A surface that mixes charged side chains with exposed hydrocarbon poses a double problem: a binder must cover the nonpolar patches without leaving nearby charges stripped of water and unpaired. The site considered here, on the cell division protein ZapA from Clostridia, is such a surface. A helix presents valine and leucine among glutamates and arginines, next to charged strands joined by an alanine–glycine loop. The binder is a nanobody. All structures are computed, and every effect on binding should be read as a prediction drawn from them.

The target sequence is: MMKNIIVEIAGREYQLKTDEDAEYVRELANIVTVKVLEIKRDSGASALDCATMAALDFADRYCKEMLNKKKPSTKKQATAQTQTEPTKLL

The starting nanobody is: QVQLQESGGGLVQPGGSLRLSCAASGFISSYKYLYWVRQAPEKGLEWVSTIDVSSGNPYYKDSVKGRFTVSRDNAKNTLYLQMNSLKPEDAAQYYCATFAYEGDRLEYYRGQGTQVTVSS

Predicted complex (target, then binder):
Amino acid sequence: MMKNIIVEIAGREYQLKTDEDAEYVRELANIVTVKVLEIKRDSGASALDCATMAALDFADRYCKEMLNKKKPSTKKQATAQTQTEPTKLL
Amino acid sequence: QVQLQESGGGLVQPGGSLRLSCAASGFISSYKYLYWVRQAPEKGLEWVSTIDVSSGNPYYKDSVKGRFTVSRDNAKNTLYLQMNSLKPEDAAQYYCATFAYEGDRLEYYRGQGTQVTVSS
């Protein structure tokens, strides 16, 4: 069931329609907000540019995680660690 | 002009408690959201907690949920972050922050921060 939630992202309120858990969506909103704040502090760029650079940073992390899952590592992950299943949000 | 000032940091042992304060200019009820963020050496800025000031609804990063409590005192124009069961990974410079418009421009504000050190 799709529902509407209101979140603040980098100082602006958004109404999002989602079937994801609301607490998870708010966590994502806060993660994005803090990345934007870090970039604003470090660069002094406009709000739009800071948001764009935050998106690039998240894309970089995504791509690196995808590459890391595909590579055989010389340090081989000998200990399997329990992982929480990620929930995607859009 | 928004002004925020944090205080209450210090040195505690693991398992200890601290209460941080964030003194806000003007009336605290005029703010929409207030954030607690932190930064440890050689790490990026990390979200800790958010409060919706009008409703009082709090939100917490998963790793601090149940240990930290945000509250406000409207008469003193102050927000608090009660931190219990402190762990070494909680050691950081803590900031409160908010967004507000200066005319048509949306601006970010934070204080100077307060240091929390956790050592055995």
């Amino acid at each position: 069931m799709m529902k509407n939630i209101i979140v603040e992202i980098a100082g602006r309120e958004y109404q999002l329609k989602t079937d994801e858990d609301a607490e998870y969506v708010r966590e994502l909103a806060n993660i994005v907000t803090v990345k934007v704040l870090e970039i604003k502090r470090d660069s002094g760029a406009s709000a739009l540019d800071c948001a764009t650079m935050a998106a690039l940073d998240f894309a970089d992390r995504y791509c690196k995680e995808m590459l890391n899952k595909k590579k055989p590592s010389t340090k081989k992950q000998a200990t399997a660690q329990t992982q929480t299943e990620p929930t995607k949000l859009l | 002009q928004v002004q925020l000032q944090e205080s209450g940091g210090g040195l505690v042992q693991p398992g200890g408690s601290l209460r941080l304060s964030c003194a806000a200019s003007g009336f605290i009820s005029s703010y929409k959201y207030l954030y607690w963020v932190r930064q440890a050496p050689e790490k990026g800025l990390e979200w800790v907690s958010t409060i919706d000031v009008s409703s009082g609804n709090p939100y917490y990063k998963d790793s601090v949920k149940g240990r930290f409590t945000v509250s406000r005192d409207n008469a003193k124009n102050t927000l608090y972050l009660q931190m219990n069961s402190l762990k070494p990974e909680d050691a950081a410079q803590y900031y409160c922050a908010t967004f507000a418009y200066e005319g048509d421009r949306l601006e970010y504000y934070r204080g100077q921060g307060t240091q929390v050190t956790v050592s055995s």

Numbering is sequential along each chain and follows no antibody scheme. The nanobody's framework initially lies along the target helix, with L45 against V34 and E38, and W47 against E27, N30 and V34. Its CDR1 faces target E8 and E13, CDR2 meets target R26 and N30, and CDR3 covers the target's short loop and L37. Each mutant is made from, and compared with, the best design so far, called the parent.

In terms of predicted binding, Y35H/Y108M is a large step backward from the parent. Binder Y35 had hydrogen-bonded to target E8 and rested against E8 and T33, while binder Y108 covered target L37. Both replacements are smaller, but the mutant cannot be placed reliably, and neither mutation can be blamed alone.

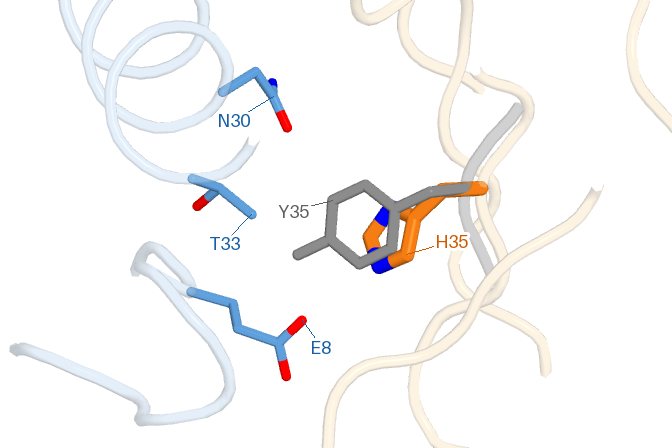
Y35H laid onto the parent's pose, with the old side chain gray, the new one orange, and target E8, N30 and T33 blue. The close-ups each come from a single predicted structure, whose polar contacts are dashed; only those that persist from model to model count as bonds in the text.

When F99Y/Y108R is put into the binder, predicted affinity falls sharply. Binder F99 had contacted target A10, G11, T33 and L37, sharing the leucine with binder Y108. Adding a hydroxyl and a charge may suit this largely nonpolar patch poorly, although no dependable pose shows where they go.

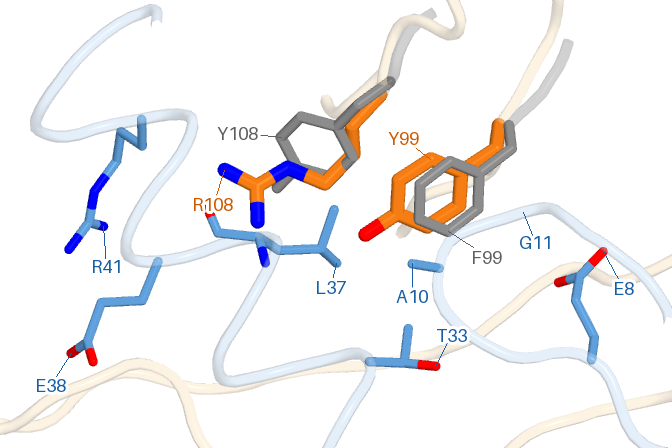
F99Y/Y108R overlaid on the parent's pose, near target A10, G11, T33, L37 and R41.

Modeling suggests that T50Q/Y59E greatly loosens binding. In the parent's CDR2, T50 hydrogen-bonds to target N30 and Y59 lies against target R26. Glutamine could in principle keep the hydrogen bond, and glutamate could pair with arginine, but the mutant's position is too uncertain to support either contact.

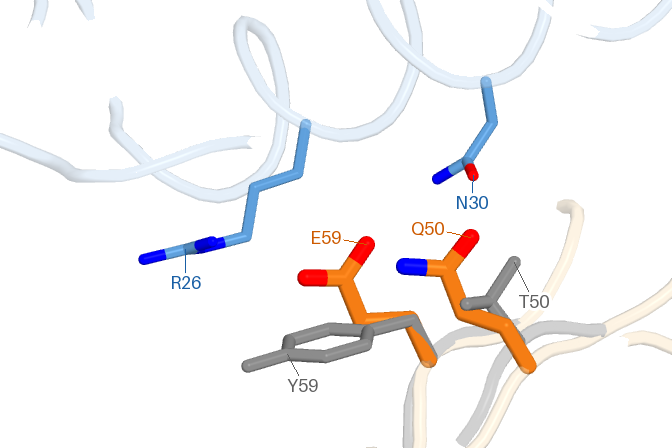
T50Q/Y59E laid onto the parent's pose beside target R26 and N30.

Under Y35F, predicted binding is far worse. The mutation keeps the ring that met target E8 and T33 and removes only the hydroxyl bonded to E8, yet the model no longer settles on a complex. The hydroxyl appears to matter, whether through that bond or by keeping the edge of the ring polar.

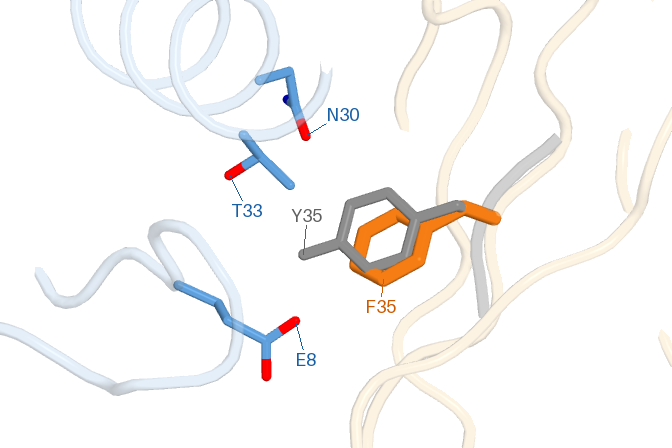
Y35F superimposed on the parent's pose, with target E8, N30 and T33.

For modeled binding, K32H/T50A is a step backward. Binder K32 had only grazed target E13, and histidine largely gives up its charge, while alanine cannot reproduce the hydrogen bond from binder T50 to target N30. Either loss could contribute, and the new contacts are uncertain.

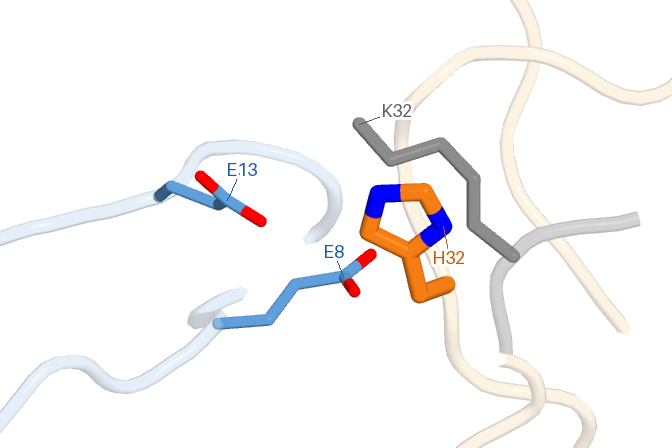
K32H with target E8 and E13.

With K32Y in the binder, expected affinity drops steeply, and no reliable pose emerges. The lysine's marginal contact with target E13 does not explain so large an effect. One possibility is that a positive charge is useful near target E8 and E13, since electrostatic attraction does not require close packing.

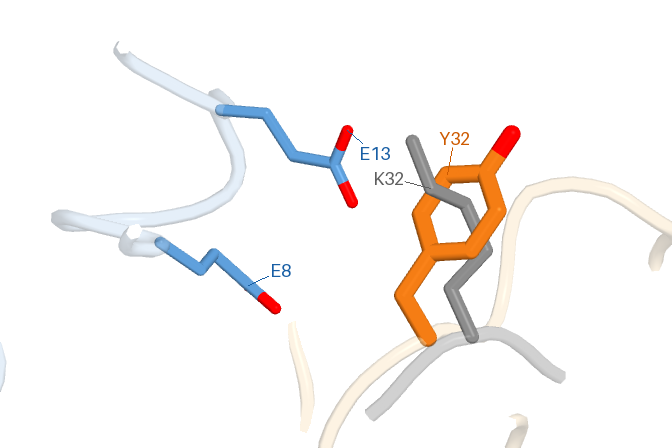
K32Y beside target E8 and E13.

The calculation suggests that Y35Q weakens binding considerably. Glutamine can donate a hydrogen bond, as tyrosine does to target E8, but has no ring to lay against target T33. Its placement is unresolved, but together with Y35F the result implies that neither polarity nor a ring is sufficient alone.

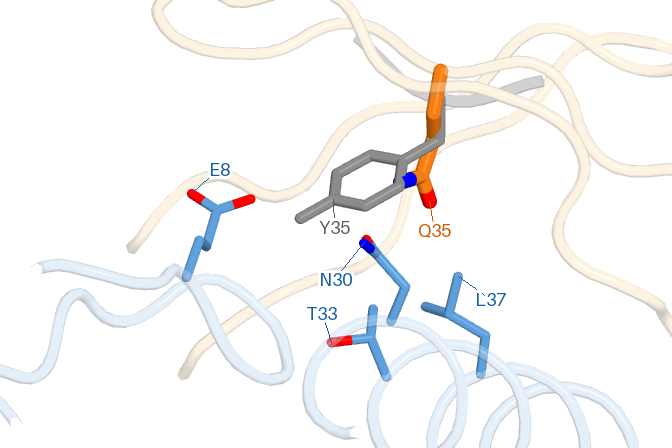
Y35Q laid onto the parent's pose among target E8, N30, T33 and L37.

Under Y35N/Y108R, computed binding is worse, and the starting design remains the parent. The binder loses the aromatic side chains that met target E8 and T33 on one side and target L37 on the other. Without a trustworthy pose or separate mutants, the cost cannot be divided between them.

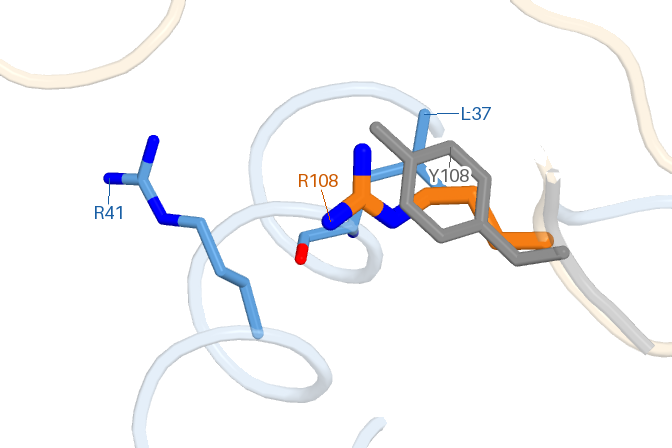
Y108R overlaid on the parent's pose, with target L37 and R41.

In terms of predicted binding, F99I is an improvement, and this mutant becomes the parent. Isoleucine keeps the contacts with target A10, G11 and L37 but gives up T33. Elsewhere, binder K32 and K65 gain salt bridges to target E8 and E27, respectively, and binder Y101 hydrogen-bonds to the backbone of target A10. The hydrogen bonds from binder Y33 to target E13 and binder Y35 to target E8 disappear, as does the contact of binder L106 with target G11. A smaller, branched hydrophobe may let the whole interface settle differently, and the Y35 hydrogen bond is evidently dispensable in this arrangement.

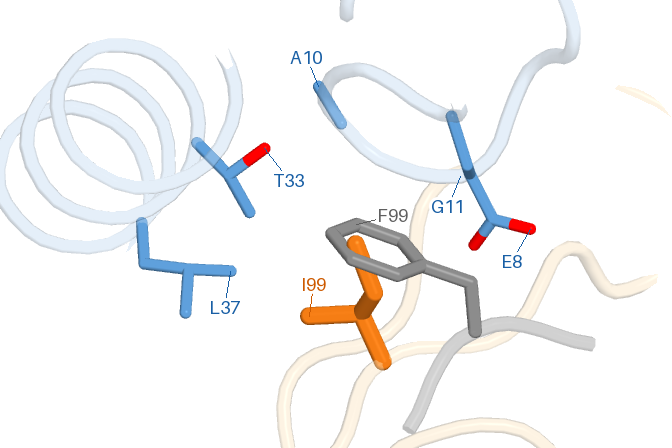
F99I with target E8, A10, G11, T33 and L37.

When Y35T is introduced into this parent, predicted affinity falls a long way. Binder Y35 now simply rests on target T33, and the threonine mutant cannot be positioned with confidence. Threonine is probably too short to fill the same space, which again suggests a role for the tyrosine's bulk.

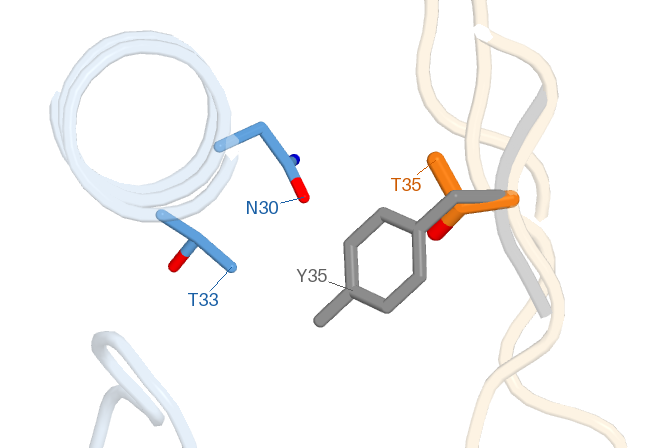
Y35T laid onto the parent's pose near target N30 and T33.

Modeling indicates that Y108R on its own loosens binding severely. The parent's Y108 lies against target L37 and R41, so arginine would trade an aromatic surface for a positive charge beside another positive charge. Repulsion is a reasonable inference, though the mutant's contacts remain undetermined.

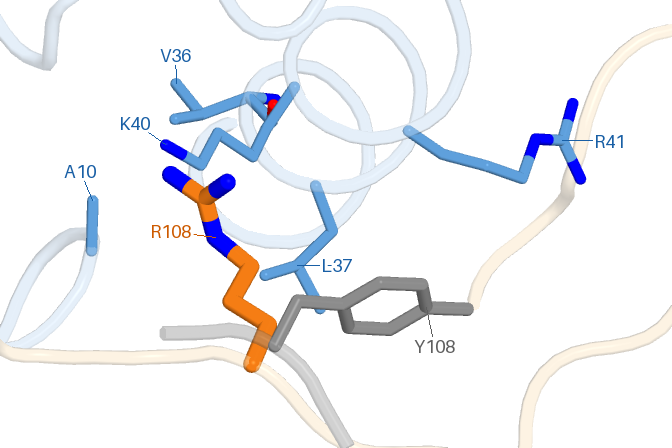
Y108R superimposed on the parent's pose, with target A10, V36, L37, K40 and R41.

Under I28L/Y108Q, predicted binding is better, and both mutations are carried forward. Binder Q108 retains the contacts with target L37 and R41 and adds K40, while binder R110 comes to rest against target R41. Binder W47 loses a contact with target I31, and binder Y101 its hydrogen bond to target A10. A neutral amide plausibly suits this basic stretch of helix better than arginine does. Binder residue 28 has no persistent target contact before or after, but an indirect contribution cannot be excluded.

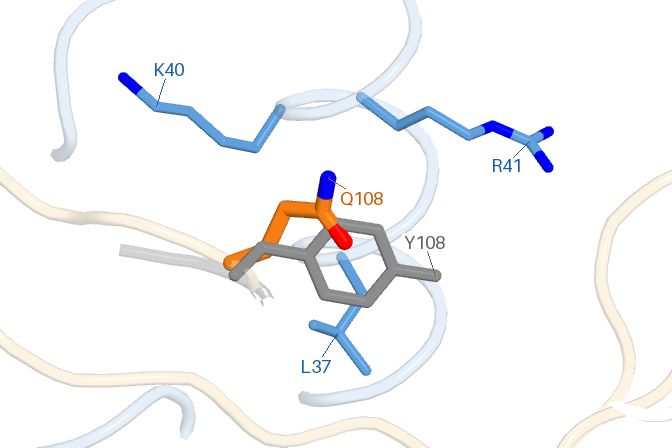
Y108Q against target L37, K40 and R41.

For computed binding, A100R is a gain, and it joins the parent. The alanine made no lasting contact with the target, and the arginine only brushes target G11, which hardly explains the result. Binder I99 now reaches target V36, so the benefit may come from a shift in how CDR3 sits.

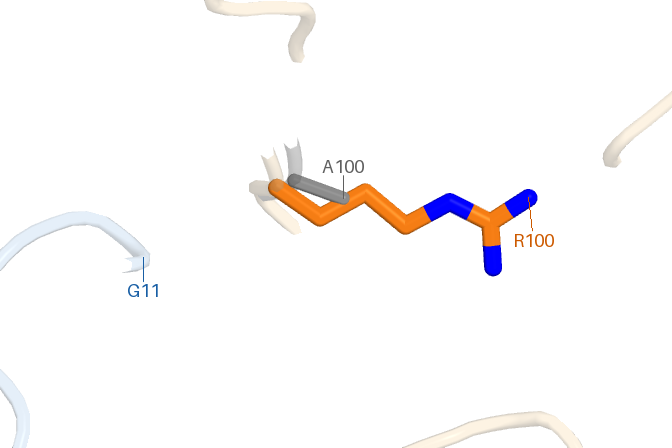
A100R beside target G11.

When Y33R is put into the binder, modeled affinity falls sharply. Arginine keeps the tyrosine's contact with target E8 and adds a salt bridge to it, while binder K65, I99 and Y101 gain interactions with target E27, G11 and A10, respectively. However, binder I99 leaves target V36, and binder L106 loses both a backbone hydrogen bond to target K40 and its contact with A47. The new ion pairs seem not to repay the disturbance to CDR3 and the loss of the ring.

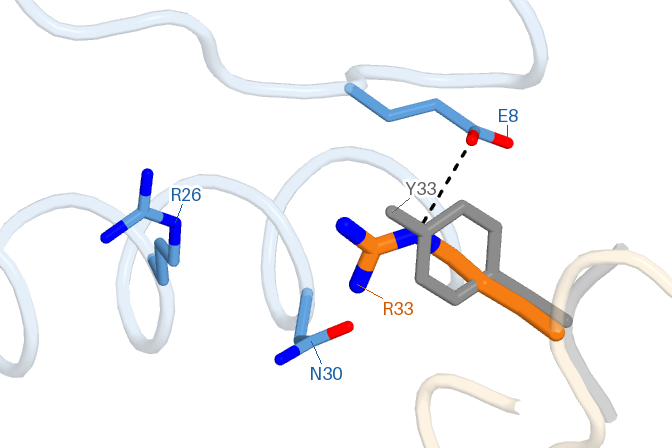
Y33R with target E8, R26 and N30.

The modeled complex suggests that Y33V loosens binding. Valine still touches target E8, so the contacts offer no clear explanation. Since both arginine and valine fall short, the broad face of tyrosine may be what this position needs.

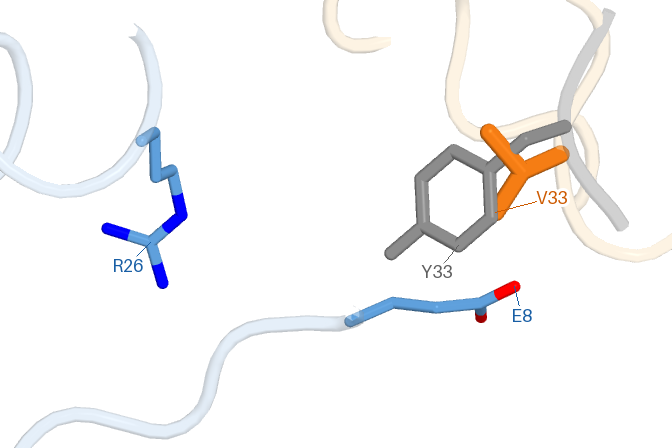
Y33V with target E8 and R26.

Under Y59D/Y101F, predicted binding is essentially unaffected, and the parent is retained. Binder D59 stays against target R26 and adds a salt bridge. Binder F101 keeps the contacts with target G11, R12 and A47 but lacks the tyrosine's hydrogen bond to R12. The two changes might cancel, or each might matter little.

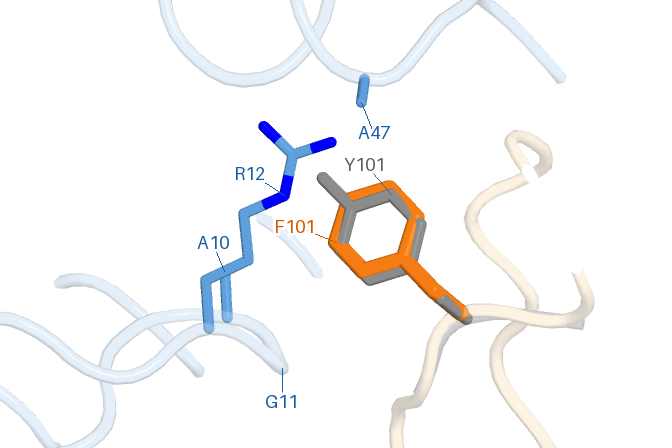
Y101F among target A10, G11, R12 and A47.

In terms of predicted binding, Y101F alone is neither a gain nor a loss, and it is not adopted. The ring again covers target G11, R12 and A47 without the hydrogen bond, so the hydroxyl appears to contribute little. By comparison, Y59D was probably close to neutral too, perhaps because its salt bridge only offsets the cost of shedding water and losing a ring.

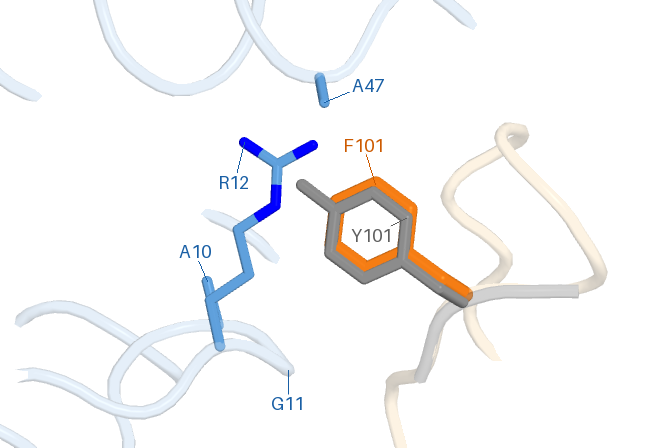
Y101F with target A10, G11, R12 and A47.

The best design overall is I28L/F99I/A100R/Y108Q, which has a confidently modeled interface and is predicted to bind far better than the starting nanobody.

Its sequence is: QVQLQESGGGLVQPGGSLRLSCAASGFLSSYKYLYWVRQAPEKGLEWVSTIDVSSGNPYYKDSVKGRFTVSRDNAKNTLYLQMNSLKPEDAAQYYCATIRYEGDRLEQYRGQGTQVTVSS

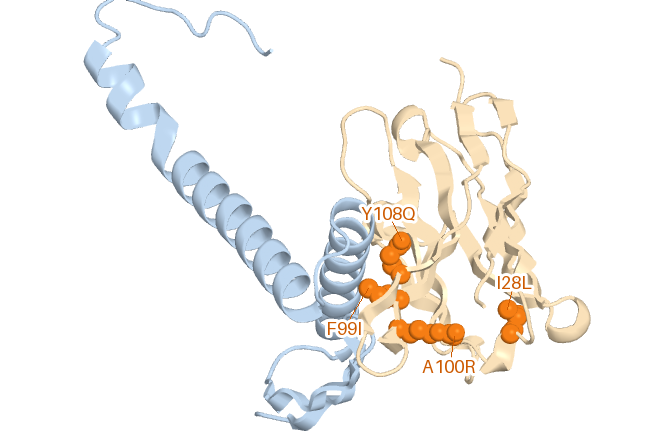
The final complex, with the target pale blue, the binder pale orange, and the side chains of I28L/F99I/A100R/Y108Q as orange spheres.

The predictions favor a binder that covers the target helix with its framework and the adjoining nonpolar patch with CDR3. Binder V37, L45 and W47 gather around target V34, while binder Q39 and K65 pair with target R41 and E23, although none of these positions was varied. In CDR3, the preferred residues are a compact, branched hydrophobe at 99 against target A10, V36 and L37, and a ring at 101, with or without its hydroxyl. Arginine is favored at 100, and neutral glutamine at 108, the latter tested only alongside leucine at 28.

Facing the acidic strands, the models favor binder K32, which finally bridges target E8 and E13, and tyrosines at 33 and 35. Binder T50 is best left against target N30, though the evidence comes only from double mutants, and position 59 appears to accept tyrosine or aspartate beside target R26. The predictions argue against replacing binder Y35, even with phenylalanine, against putting a positive charge at 108 next to target K40 and R41, and against gaining a salt bridge at the expense of packing elsewhere.